# Walking a Nanobody Across an Acetyltransferase Surface, One Trial at a Time

Target, a GCN5 family acetyltransferase from Micrococcales (possibly one domain of it): MTFAPMPDQLATERFLLTRERATDADWLAELFTTRGTGVVTPAMAQERIAGMHALTRDHGIGAYVLRPRDGGPPAGYAAIVVGRGTVEEPELAYELLPEARGRGYATEAARCVLGAAFATGRERIWATVRTWNTPSLRVLEKLGGFRVDRETTDDDGVVRWHVREERTVSP

Starting binder, a nanobody: EVQLVESGGGLVQAGGSLRLFCAASGFSLSYFAMAWLRQAPGKRREWVALIFIRGTAYYADSVKDRFTISRDNAKNTVSLQMNSLKPEDTAIYFCARTFGDEYVLWGQGTQVTVSS

Modelled complex:
Amino acid sequence: MTFAPMPDQLATERFLLTRERATDADWLAELFTTRGTGVVTPAMAQERIAGMHALTRDHGIGAYVLRPRDGGPPAGYAAIVVGRGTVEEPELAYELLPEARGRGYATEAARCVLGAAFATGRERIWATVRTWNTPSLRVLEKLGGFRVDRETTDDDGVVRWHVREERTVSP
Amino acid sequence: EVQLVESGGGLVQAGGSLRLFCAASGFSLSYFAMAWLRQAPGKRREWVALIFIRGTAYYADSVKDRFTISRDNAKNTVSLQMNSLKPEDTAIYFCARTFGDEYVLWGQGTQVTVSS
Repeated sequence: MTFAPMPDQLATERFLLTRERATDADWLAELFTTRGTGVVTPAMAQERIAGMHALTRDHGIGAYVLRPRDGGPPAGYAAIVVGRGTVEEPELAYELLPEARGRGYATEAARCVLGAAFATGRERIWATVRTWNTPSLRVLEKLGGFRVDRETTDDDGVVRWHVREERTVSP
Repeated sequence: EVQLVESGGGLVQAGGSLRLFCAASGFSLSYFAMAWLRQAPGKRREWVALIFIRGTAYYADSVKDRFTISRDNAKNTVSLQMNSLKPEDTAIYFCARTFGDEYVLWGQGTQVTVSS
């Protein structure tokens, strides 16, 4: 691995950001089911958690659960994943449970996670978002520093490719 | 470069069997749930099977108990064993890499034709 690993825990004003645990499968399954594309079971969510753990073990990136400092239930996740990118130029992803939306939570967590991703030594982080996904696009606007690189089209519509580039001080 | 390549399609009589292969290059399968989909002439692409990283598999009702999806991490491949084939299984079959609820990388497809 040519990059430093992301920390196992991060903190923001309102959240402790921790790795996913097996005990997160139930609410993650609920979150994924709210996408409206079919039922996601806790067993399927466990498979996704295992995938994130493997990505973290092997490449030092992965998902963080937004755990409220006030002790409330998890609000969602923010992550650095392969997605449509690569391990070397990965993607920022984030998703909140419906009751957690509209409070600036995704932006707060994504800003922290994105900063930790650049701290690994990576120079490019992507975000690929469907053009109809206005909330996700608004988060990218609030984060700043992303430019639109291109758009691609598949059977399900248009995907907009955003990239943020940060050069570290060269040795 | 990141690529999926399907193979193993062909013409087969009803009741016969075929095995399809999907070779991944430029990335490791071990981080992804992988899927097979198919598209019959004039129809929308439909999901056939899904396999998770630990090998748990799910199937569309129309192929359950006839098709088996499997993965081979050492060869970086996914395969689809298709038994008891029916004319309605005639389609182009595609392998896909998943990301959440989306299919984010596709192969070119391989044609399966089942004659009566």

Enzymes of this family transfer an acetyl group from acetyl-CoA to an amine. Every structure and outcome below is computed, not measured, so experiments could disagree. Residues are numbered sequentially along each chain, not by an antibody scheme.

## The site

The target offers two neighbouring surfaces. One is largely helical, with Met44, Glu47, Ala50, Leu55, Asp58 and His59. The other combines strands and loops, with Val81, Gly83, Arg84, Arg130 and an acidic stretch at Asp154 to Asp156. Arg35 and Thr37 lie at the site too.

In the starting model, the binder's CDR1 places Tyr31 on the helical surface and Phe32 against target Val82. CDR2 covers target Met44, Glu47 and Ala50. CDR3 reaches Arg35 and the Gly83–Arg84 loop. Framework Arg45 pairs with target Asp155. This design is the first template; each trial alters the current template, which changes only when a variant is predicted to improve on it.

## Trial 1: Phe32→Trp + Glu102→Gln

For this variant, we'd expect binding to be weaker than the template's, so neither replacement is kept. In the template, binder Phe32 (CDR1) packs against target Val82, while Glu102 (CDR3) forms salt bridges with target Arg84 and Arg130. The model places neither new side chain with confidence. A likely contributor is charge: glutamine is neutral and cannot replace glutamate's salt bridges.

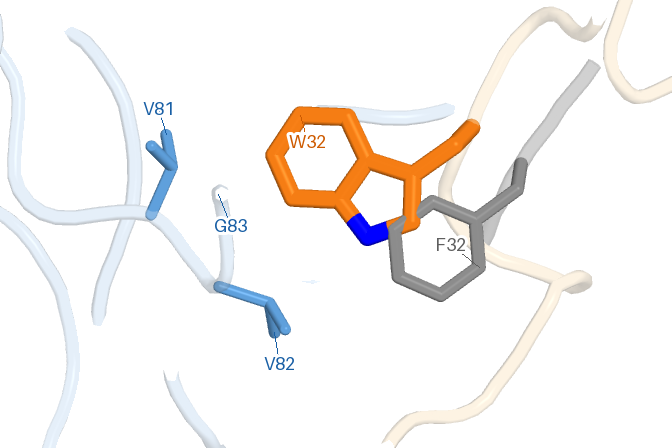
Close-up of Phe32→Trp, with the old side chain in gray, the new one in orange and target residues Val81, Val82 and Gly83 in blue. The close-ups each come from a single predicted structure, whose polar contacts are dashed; the text counts only contacts that most of the models share.

## Trial 2: Tyr58→Phe + Tyr103→Asn

The interface with the target after this pair is plausibly as stable as before; the template stays as it was. Binder Tyr58 (CDR2) packs on target Met44, and Phe58 does so too, adding Ala43. Tyr103 (CDR3) has only a marginal contact with target Asp154, and Asn103 has no steady one. Elsewhere, the backbone hydrogen bonds from binder Ile53 and Arg54 to target Glu47 disappear, while Ile53 gains packing on Gly51 and Thr56 on Glu47. Tyrosine's hydroxyl at position 58 probably matters little, since the ring alone keeps the Met44 contact.

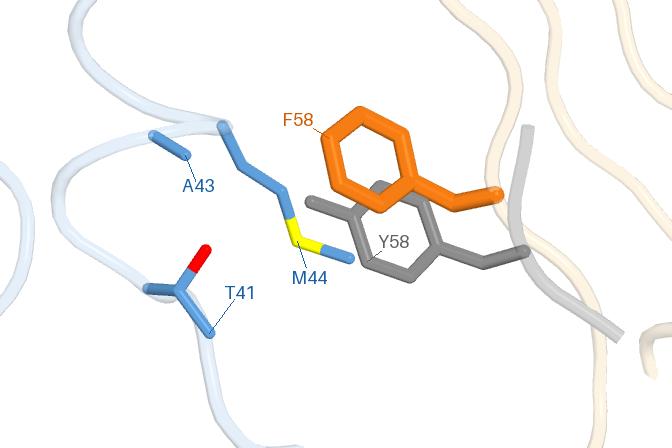
Close-up of Tyr58→Phe beside target residues Thr41, Ala43 and Met44.

## Trial 3: Tyr31→Asn + Arg97→Glu

Predicted affinity falls with these two replacements, and the template is retained. Binder Tyr31 (CDR1) packs on target Ala54, Leu55, Asp58 and His59, and hydrogen-bonds to the last two. Arg97 (CDR3) uses its side chain to hydrogen-bond to the backbone of target Gly83. Neither Asn31 nor Glu97 settles into a trustworthy position. Asparagine is much smaller than tyrosine, so it probably cannot cover the same surface.

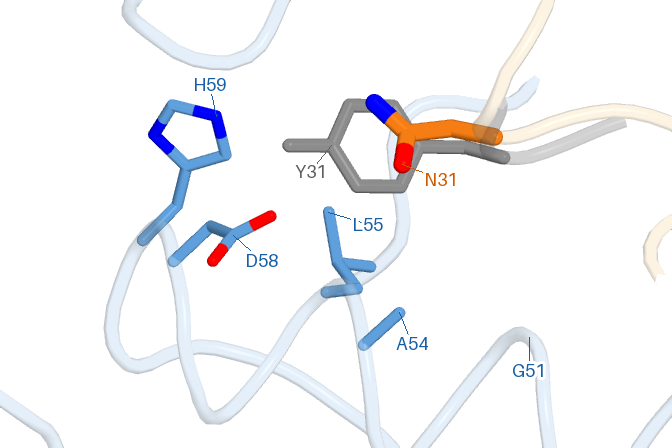
Close-up of Tyr31→Asn, the variant laid onto the template's pose, with target residues Gly51, Ala54, Leu55, Asp58 and His59.

## Trial 4: Arg97→Met + Asp101→Tyr

For this variant, we'd expect binding to be weaker than the template's, and nothing is carried forward. Arg97 again gives up its hydrogen bond to the Gly83 backbone. Binder Asp101 (CDR3) starts with a salt bridge to target Arg35, a hydrogen bond to Thr37 and packing on both. The positions of Met97 and Tyr101 are uncertain. Tyrosine carries no negative charge to pair with Arg35, which may explain part of the loss.

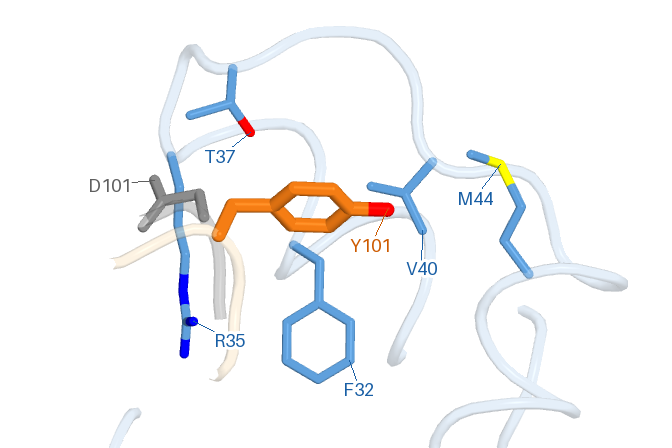
Close-up of Asp101→Tyr with target residues Phe32, Arg35, Thr37, Val40 and Met44.

## Trial 5: Ile53→Ser

The interface with the target after this single replacement is plausibly far more stable, and Ser53 joins the template. Binder Ile53 (CDR2) packs on target Ala50 and makes a backbone hydrogen bond to Glu47. Ser53 makes only slight contact with Glu47 and Gly51, and Arg54 also loses its backbone hydrogen bond to Glu47. In return, Phe52 packs on target Arg48, Thr56 packs on Glu47, and the Arg97 side chain bonds to the backbone of Gly85. These modest exchanges don't account for so large a predicted gain. Because the replacement was made alone, though, the gain does belong to it.

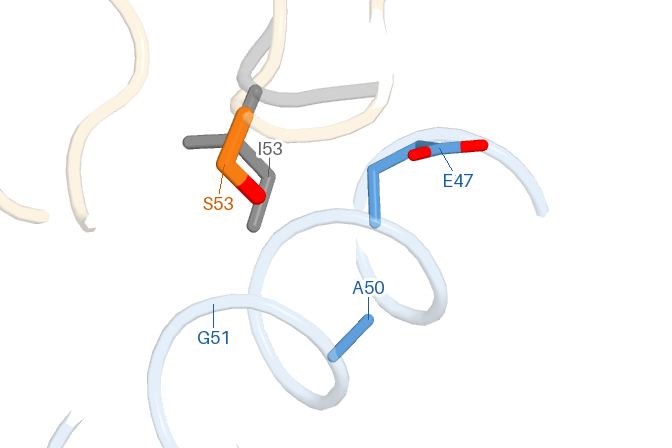
Close-up of Ile53→Ser beside target residues Glu47, Ala50 and Gly51.

## Trial 6: Ser53→Asn + Val104→Arg

Predicted affinity drops sharply, so Ser53 and Val104 both stay. Ser53 had little contact to lose, whereas binder Val104 (CDR3) packs on target Gly83 and Arg84. Neither Asn53 nor Arg104 has a reliable modelled position. A long, charged side chain may be poorly suited to a spot where a compact, nonpolar one packs.

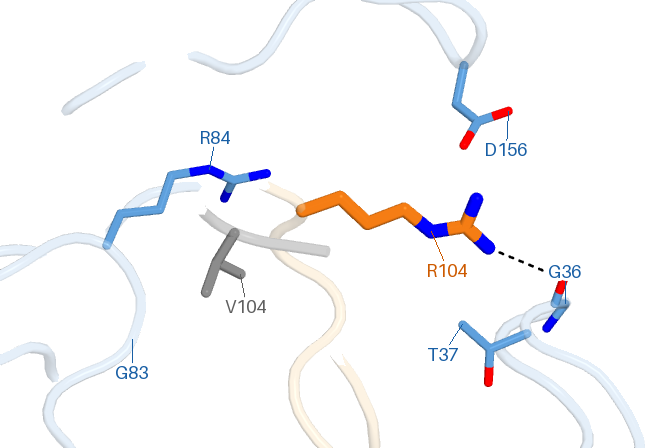
Close-up of Val104→Arg with target residues Gly36, Thr37, Gly83, Arg84 and Asp156.

## Trial 7: Phe52→Asn + Gly100→Ile

For this variant, we'd expect binding to be far weaker than the template's, which therefore stands. Binder Phe52 (CDR2) packs on target Met44, Glu47 and Arg48; Gly100 (CDR3) makes a backbone hydrogen bond to Arg48. The model is unsure where either new residue sits. Asparagine has no aromatic ring to lay against this surface, a plausible part of the loss.

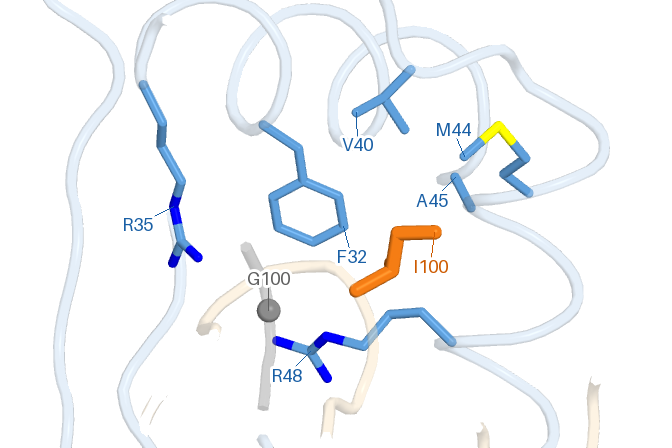
Close-up of Gly100→Ile with target residues Phe32, Arg35, Val40, Met44, Ala45 and Arg48.

## Trial 8: Arg54→Lys + Asp101→His

The interface with the target after these replacements is plausibly far less stable, and the template is unchanged. Binder Arg54 (CDR2) has a salt bridge with target Glu47 and packs on Ala50; Lys54 keeps the positive charge but only grazes Glu47. His101 packs on target Phe32 and Gly36, giving up Asp101's contacts with Arg35 and Thr37. Thr56 also stops packing on Glu47. Losing aspartate's negative charge opposite Arg35 is a reasonable suspect.

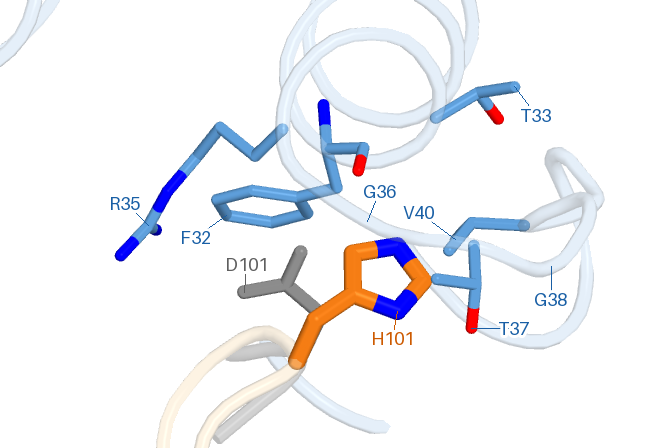
Close-up of Asp101→His with target residues Phe32, Thr33, Arg35, Gly36, Thr37, Gly38 and Val40.

## Trial 9: Phe52→Ile + Asp101→Leu

Predicted affinity again falls steeply, and neither replacement is adopted. Phe52's packing on target Met44, Glu47 and Arg48 is put at risk together with Asp101's contacts to Arg35 and Thr37. Neither Ile52 nor Leu101 is placed with confidence. Leucine, being uncharged, cannot form the salt bridge to Arg35. As both positions changed, their shares of the loss cannot be separated.

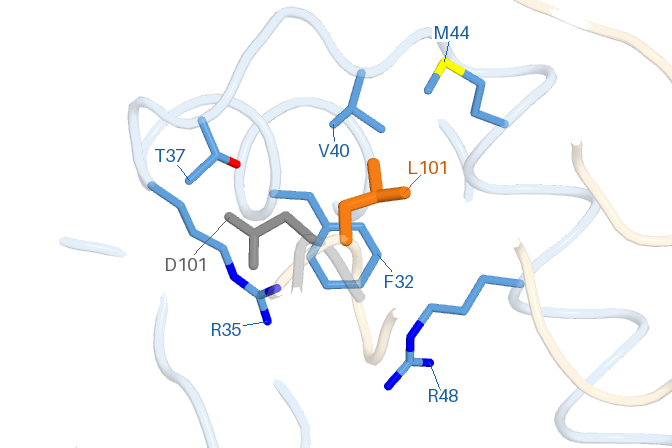
Close-up of Asp101→Leu with target residues Phe32, Arg35, Thr37, Val40, Met44 and Arg48.

## Trial 10: Ser30→Lys + Gly100→Lys

For this variant, we'd expect binding to be stronger than the template's, so both lysines are carried forward. Binder Ser30 (CDR1) had no steady contact; Lys30 forms a salt bridge with target Asp58. Lys100 (CDR3) keeps glycine's backbone hydrogen bond to Arg48, packs on target Phe32 and Tyr77, hydrogen-bonds to Tyr77 and forms a salt bridge with Glu95. Placing positive charges near acidic target residues probably helps, though the trial doesn't show which lysine matters more.

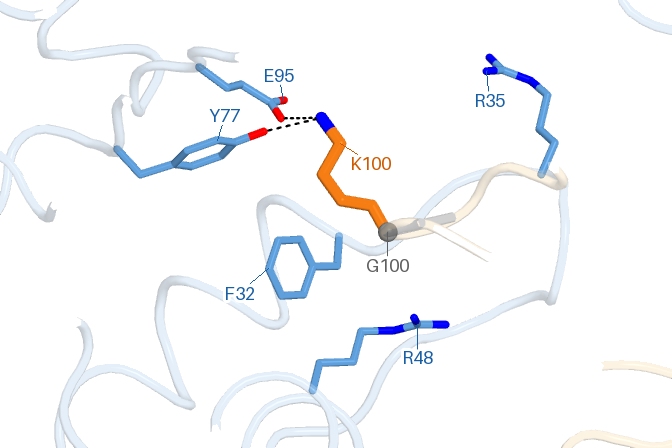
Close-up of Gly100→Lys with target residues Phe32, Arg35, Arg48, Tyr77 and Glu95.

## Trial 11: Tyr31→His + Tyr103→Ile

The interface with the target after this pair is plausibly less stable, and the template keeps both tyrosines. His31 still packs on target Ala54, Leu55 and Asp58 and hydrogen-bonds to Asp58, but both contacts with His59 are gone. Ile103 only brushes target Arg84, where Tyr103 had no steady partner. Histidine's smaller ring probably covers less of the surface than tyrosine's.

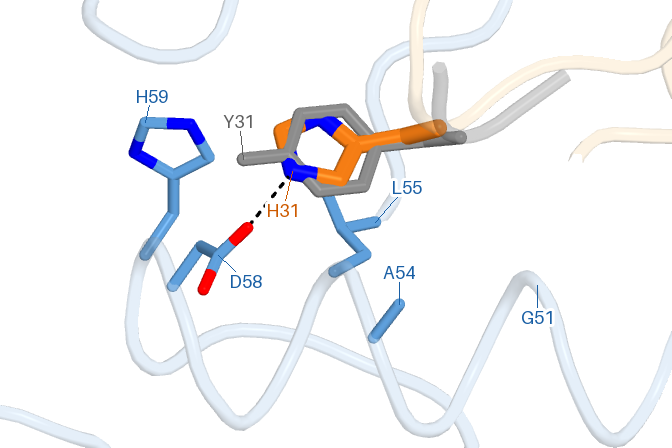
Close-up of Tyr31→His with target residues Gly51, Ala54, Leu55, Asp58 and His59.

## Trial 12: Lys30→Tyr + Phe52→Lys

Predicted affinity shows a large loss, so Lys30 and Phe52 remain. The template has Lys30 paired with target Asp58 and Phe52 packed on Met44, Glu47 and Arg48. Neither Tyr30 nor Lys52 finds a dependable position. Lysine at 52 lacks the aromatic ring, which may cost much of the packing there.

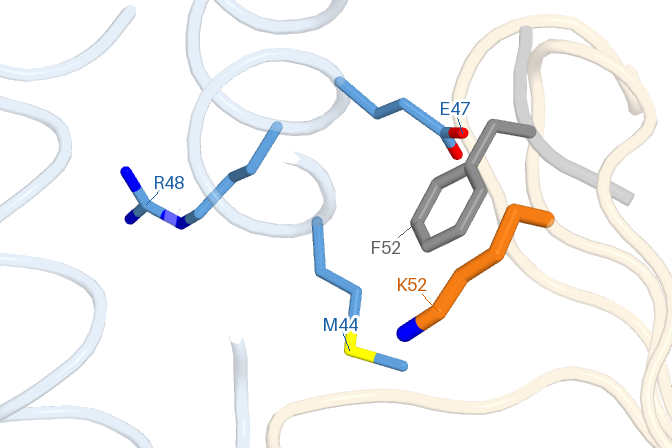
Close-up of Phe52→Lys beside target residues Met44, Glu47 and Arg48.

## Trial 13: Ser53→Val + Phe99→Tyr

For this variant, we'd expect binding to be stronger than the template's, and both replacements enter it. Val53 packs on target Glu47, Ala50 and Gly51 and makes a backbone hydrogen bond to Glu47. Tyr99 (CDR3) retains Phe99's packing on target Val81 and Gly83 but not on Ala93. Arg54 regains its backbone hydrogen bond to Glu47 and packs on it. Against this, Phe52 no longer packs on Arg48, Thr56 no longer packs on Glu47, and Lys30 now sits near the like-charged Arg57. The contacts don't fully explain the gain: Ile53 made similar ones, yet was predicted to be much weaker than Ser53.

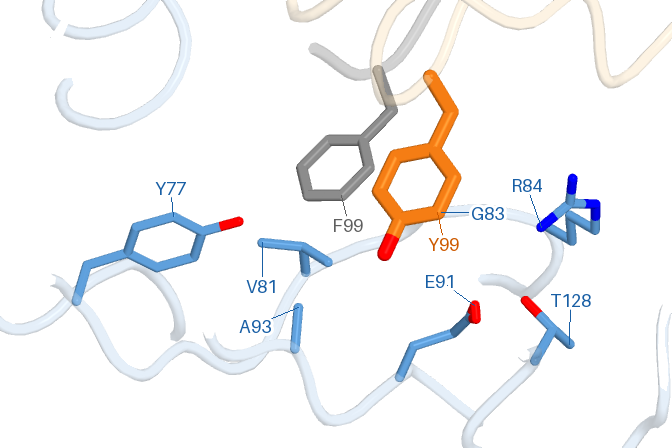
Close-up of Phe99→Tyr with target residues Tyr77, Val81, Gly83, Arg84, Glu91, Ala93 and Thr128.

## Trial 14: Thr56→Pro

The interface with the target after this replacement is plausibly as stable as before, and the template keeps Thr56. Binder Thr56 (CDR2) hydrogen-bonds to target Glu47; Pro56 packs on the same residue instead. The new packing may roughly offset the lost hydrogen bond.

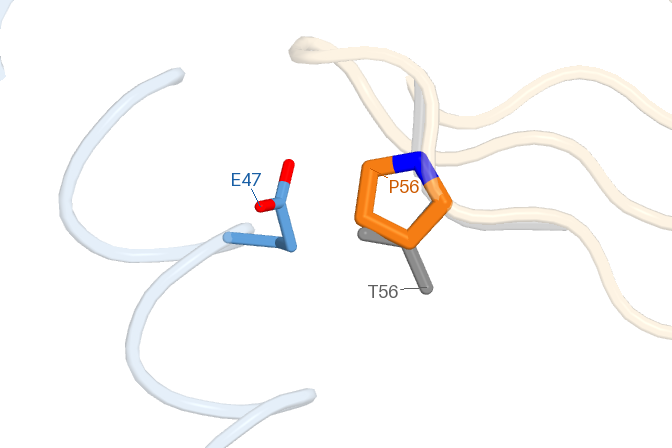
Close-up of Thr56→Pro beside target residue Glu47.

## Trial 15: Tyr99→His + Val104→Glu

Predicted affinity is far lower with this pair, and the template is untouched. Tyr99 packs on target Val81 and Gly83, and Val104 on Arg84. The model commits to no position for His99 or Glu104. Even with Arg84 nearby, a charged glutamate may be a poor substitute for valine's compact, nonpolar packing.

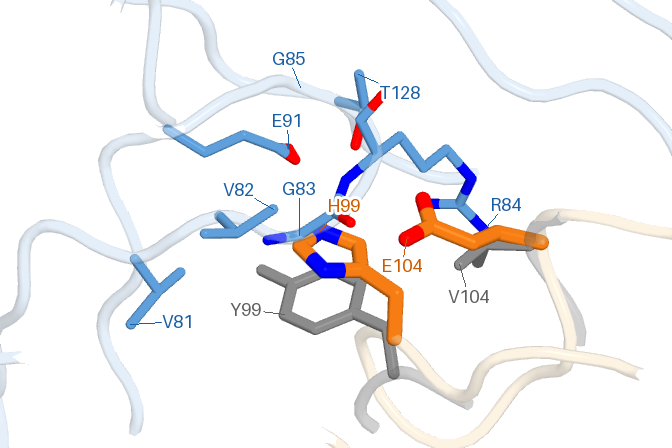
Close-up of Tyr99→His and Val104→Glu, the variant laid onto the template's pose, with target residues Val81, Val82, Gly83, Arg84, Gly85, Glu91 and Thr128.

## Trial 16: Arg97→Thr + Tyr99→Leu

For this variant, we'd expect binding to be far weaker than the template's, so Arg97 and Tyr99 stay. The template's Arg97 side chain hydrogen-bonds to the Gly83 backbone, beside Tyr99's packing on Val81 and Gly83. Thr97 and Leu99 are both placed without confidence. Threonine is much shorter than arginine and probably cannot reach the same partner.

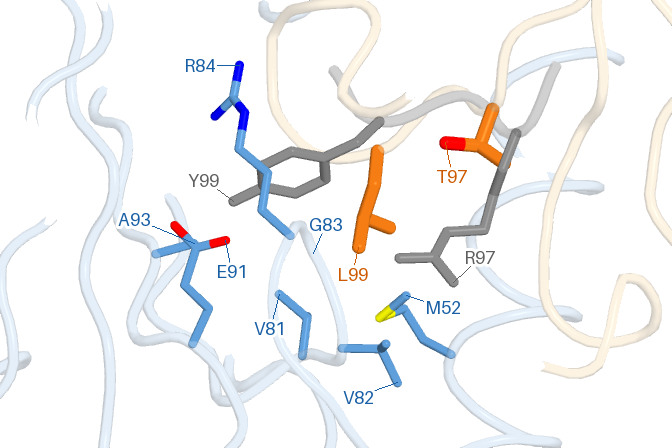
Close-up of Tyr99→Leu and Arg97→Thr with target residues Met52, Val81, Val82, Gly83, Arg84, Glu91 and Ala93.

## The final design

The best design is the template from Trial 13. It differs from the start by Ser30→Lys, Ile53→Val, Phe99→Tyr and Gly100→Lys, and is predicted to bind far more strongly.

Final binder: EVQLVESGGGLVQAGGSLRLFCAASGFSLKYFAMAWLRQAPGKRREWVALIFVRGTAYYADSVKDRFTISRDNAKNTVSLQMNSLKPEDTAIYFCARTYKDEYVLWGQGTQVTVSS

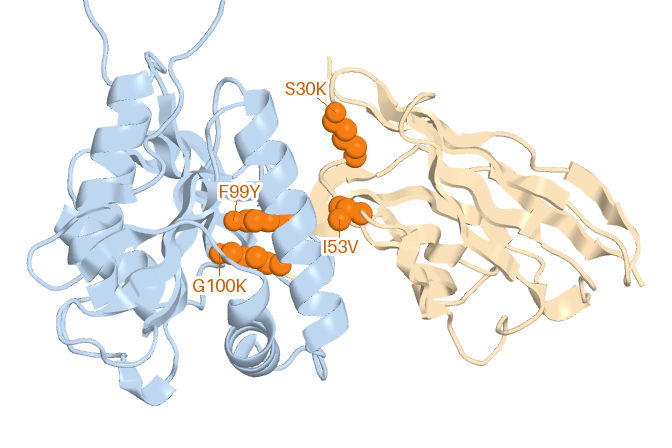
The whole final complex, target in pale blue and binder in pale orange, with the side chains that differ from the start shown as orange spheres.

## What this target wants from a binder

On the helical surface, the predictions favor tyrosine at binder position 31, over target Leu55, Asp58 and His59, and phenylalanine at 52, against Met44 and Glu47. Asparagine and histidine at 31 come out weaker, as do asparagine, isoleucine and lysine at 52, though always alongside a second replacement.

Charge should match its surroundings. The predictions favor aspartate at 101, facing target Arg35; tyrosine, histidine and leucine all appear in weaker variants. Glutamate at 102 suits Arg84 and Arg130, and arginine at 54 suits Glu47, but each was tested only once, in a pair. Lysines at 30 and 100 arrived together in a favorable variant. The Lys30–Asp58 salt bridge persists in the final model, whereas Lys100 now only packs on Arg35, so its role is less certain.

Near the Gly83–Arg84 loop, the predictions favor arginine at 97, an aromatic phenylalanine or tyrosine at 99, and compact, nonpolar valine at 104. Charged residues at 104 are best avoided, as are histidine and leucine at 99, with the same caution about paired replacements.

Position 53 is sensitive in a way its contacts don't explain: serine is clearly preferred to isoleucine, and valine belongs to the best design. Positions 56 and 58 look more tolerant, since proline at 56 and phenylalanine at 58 are expected to make little difference.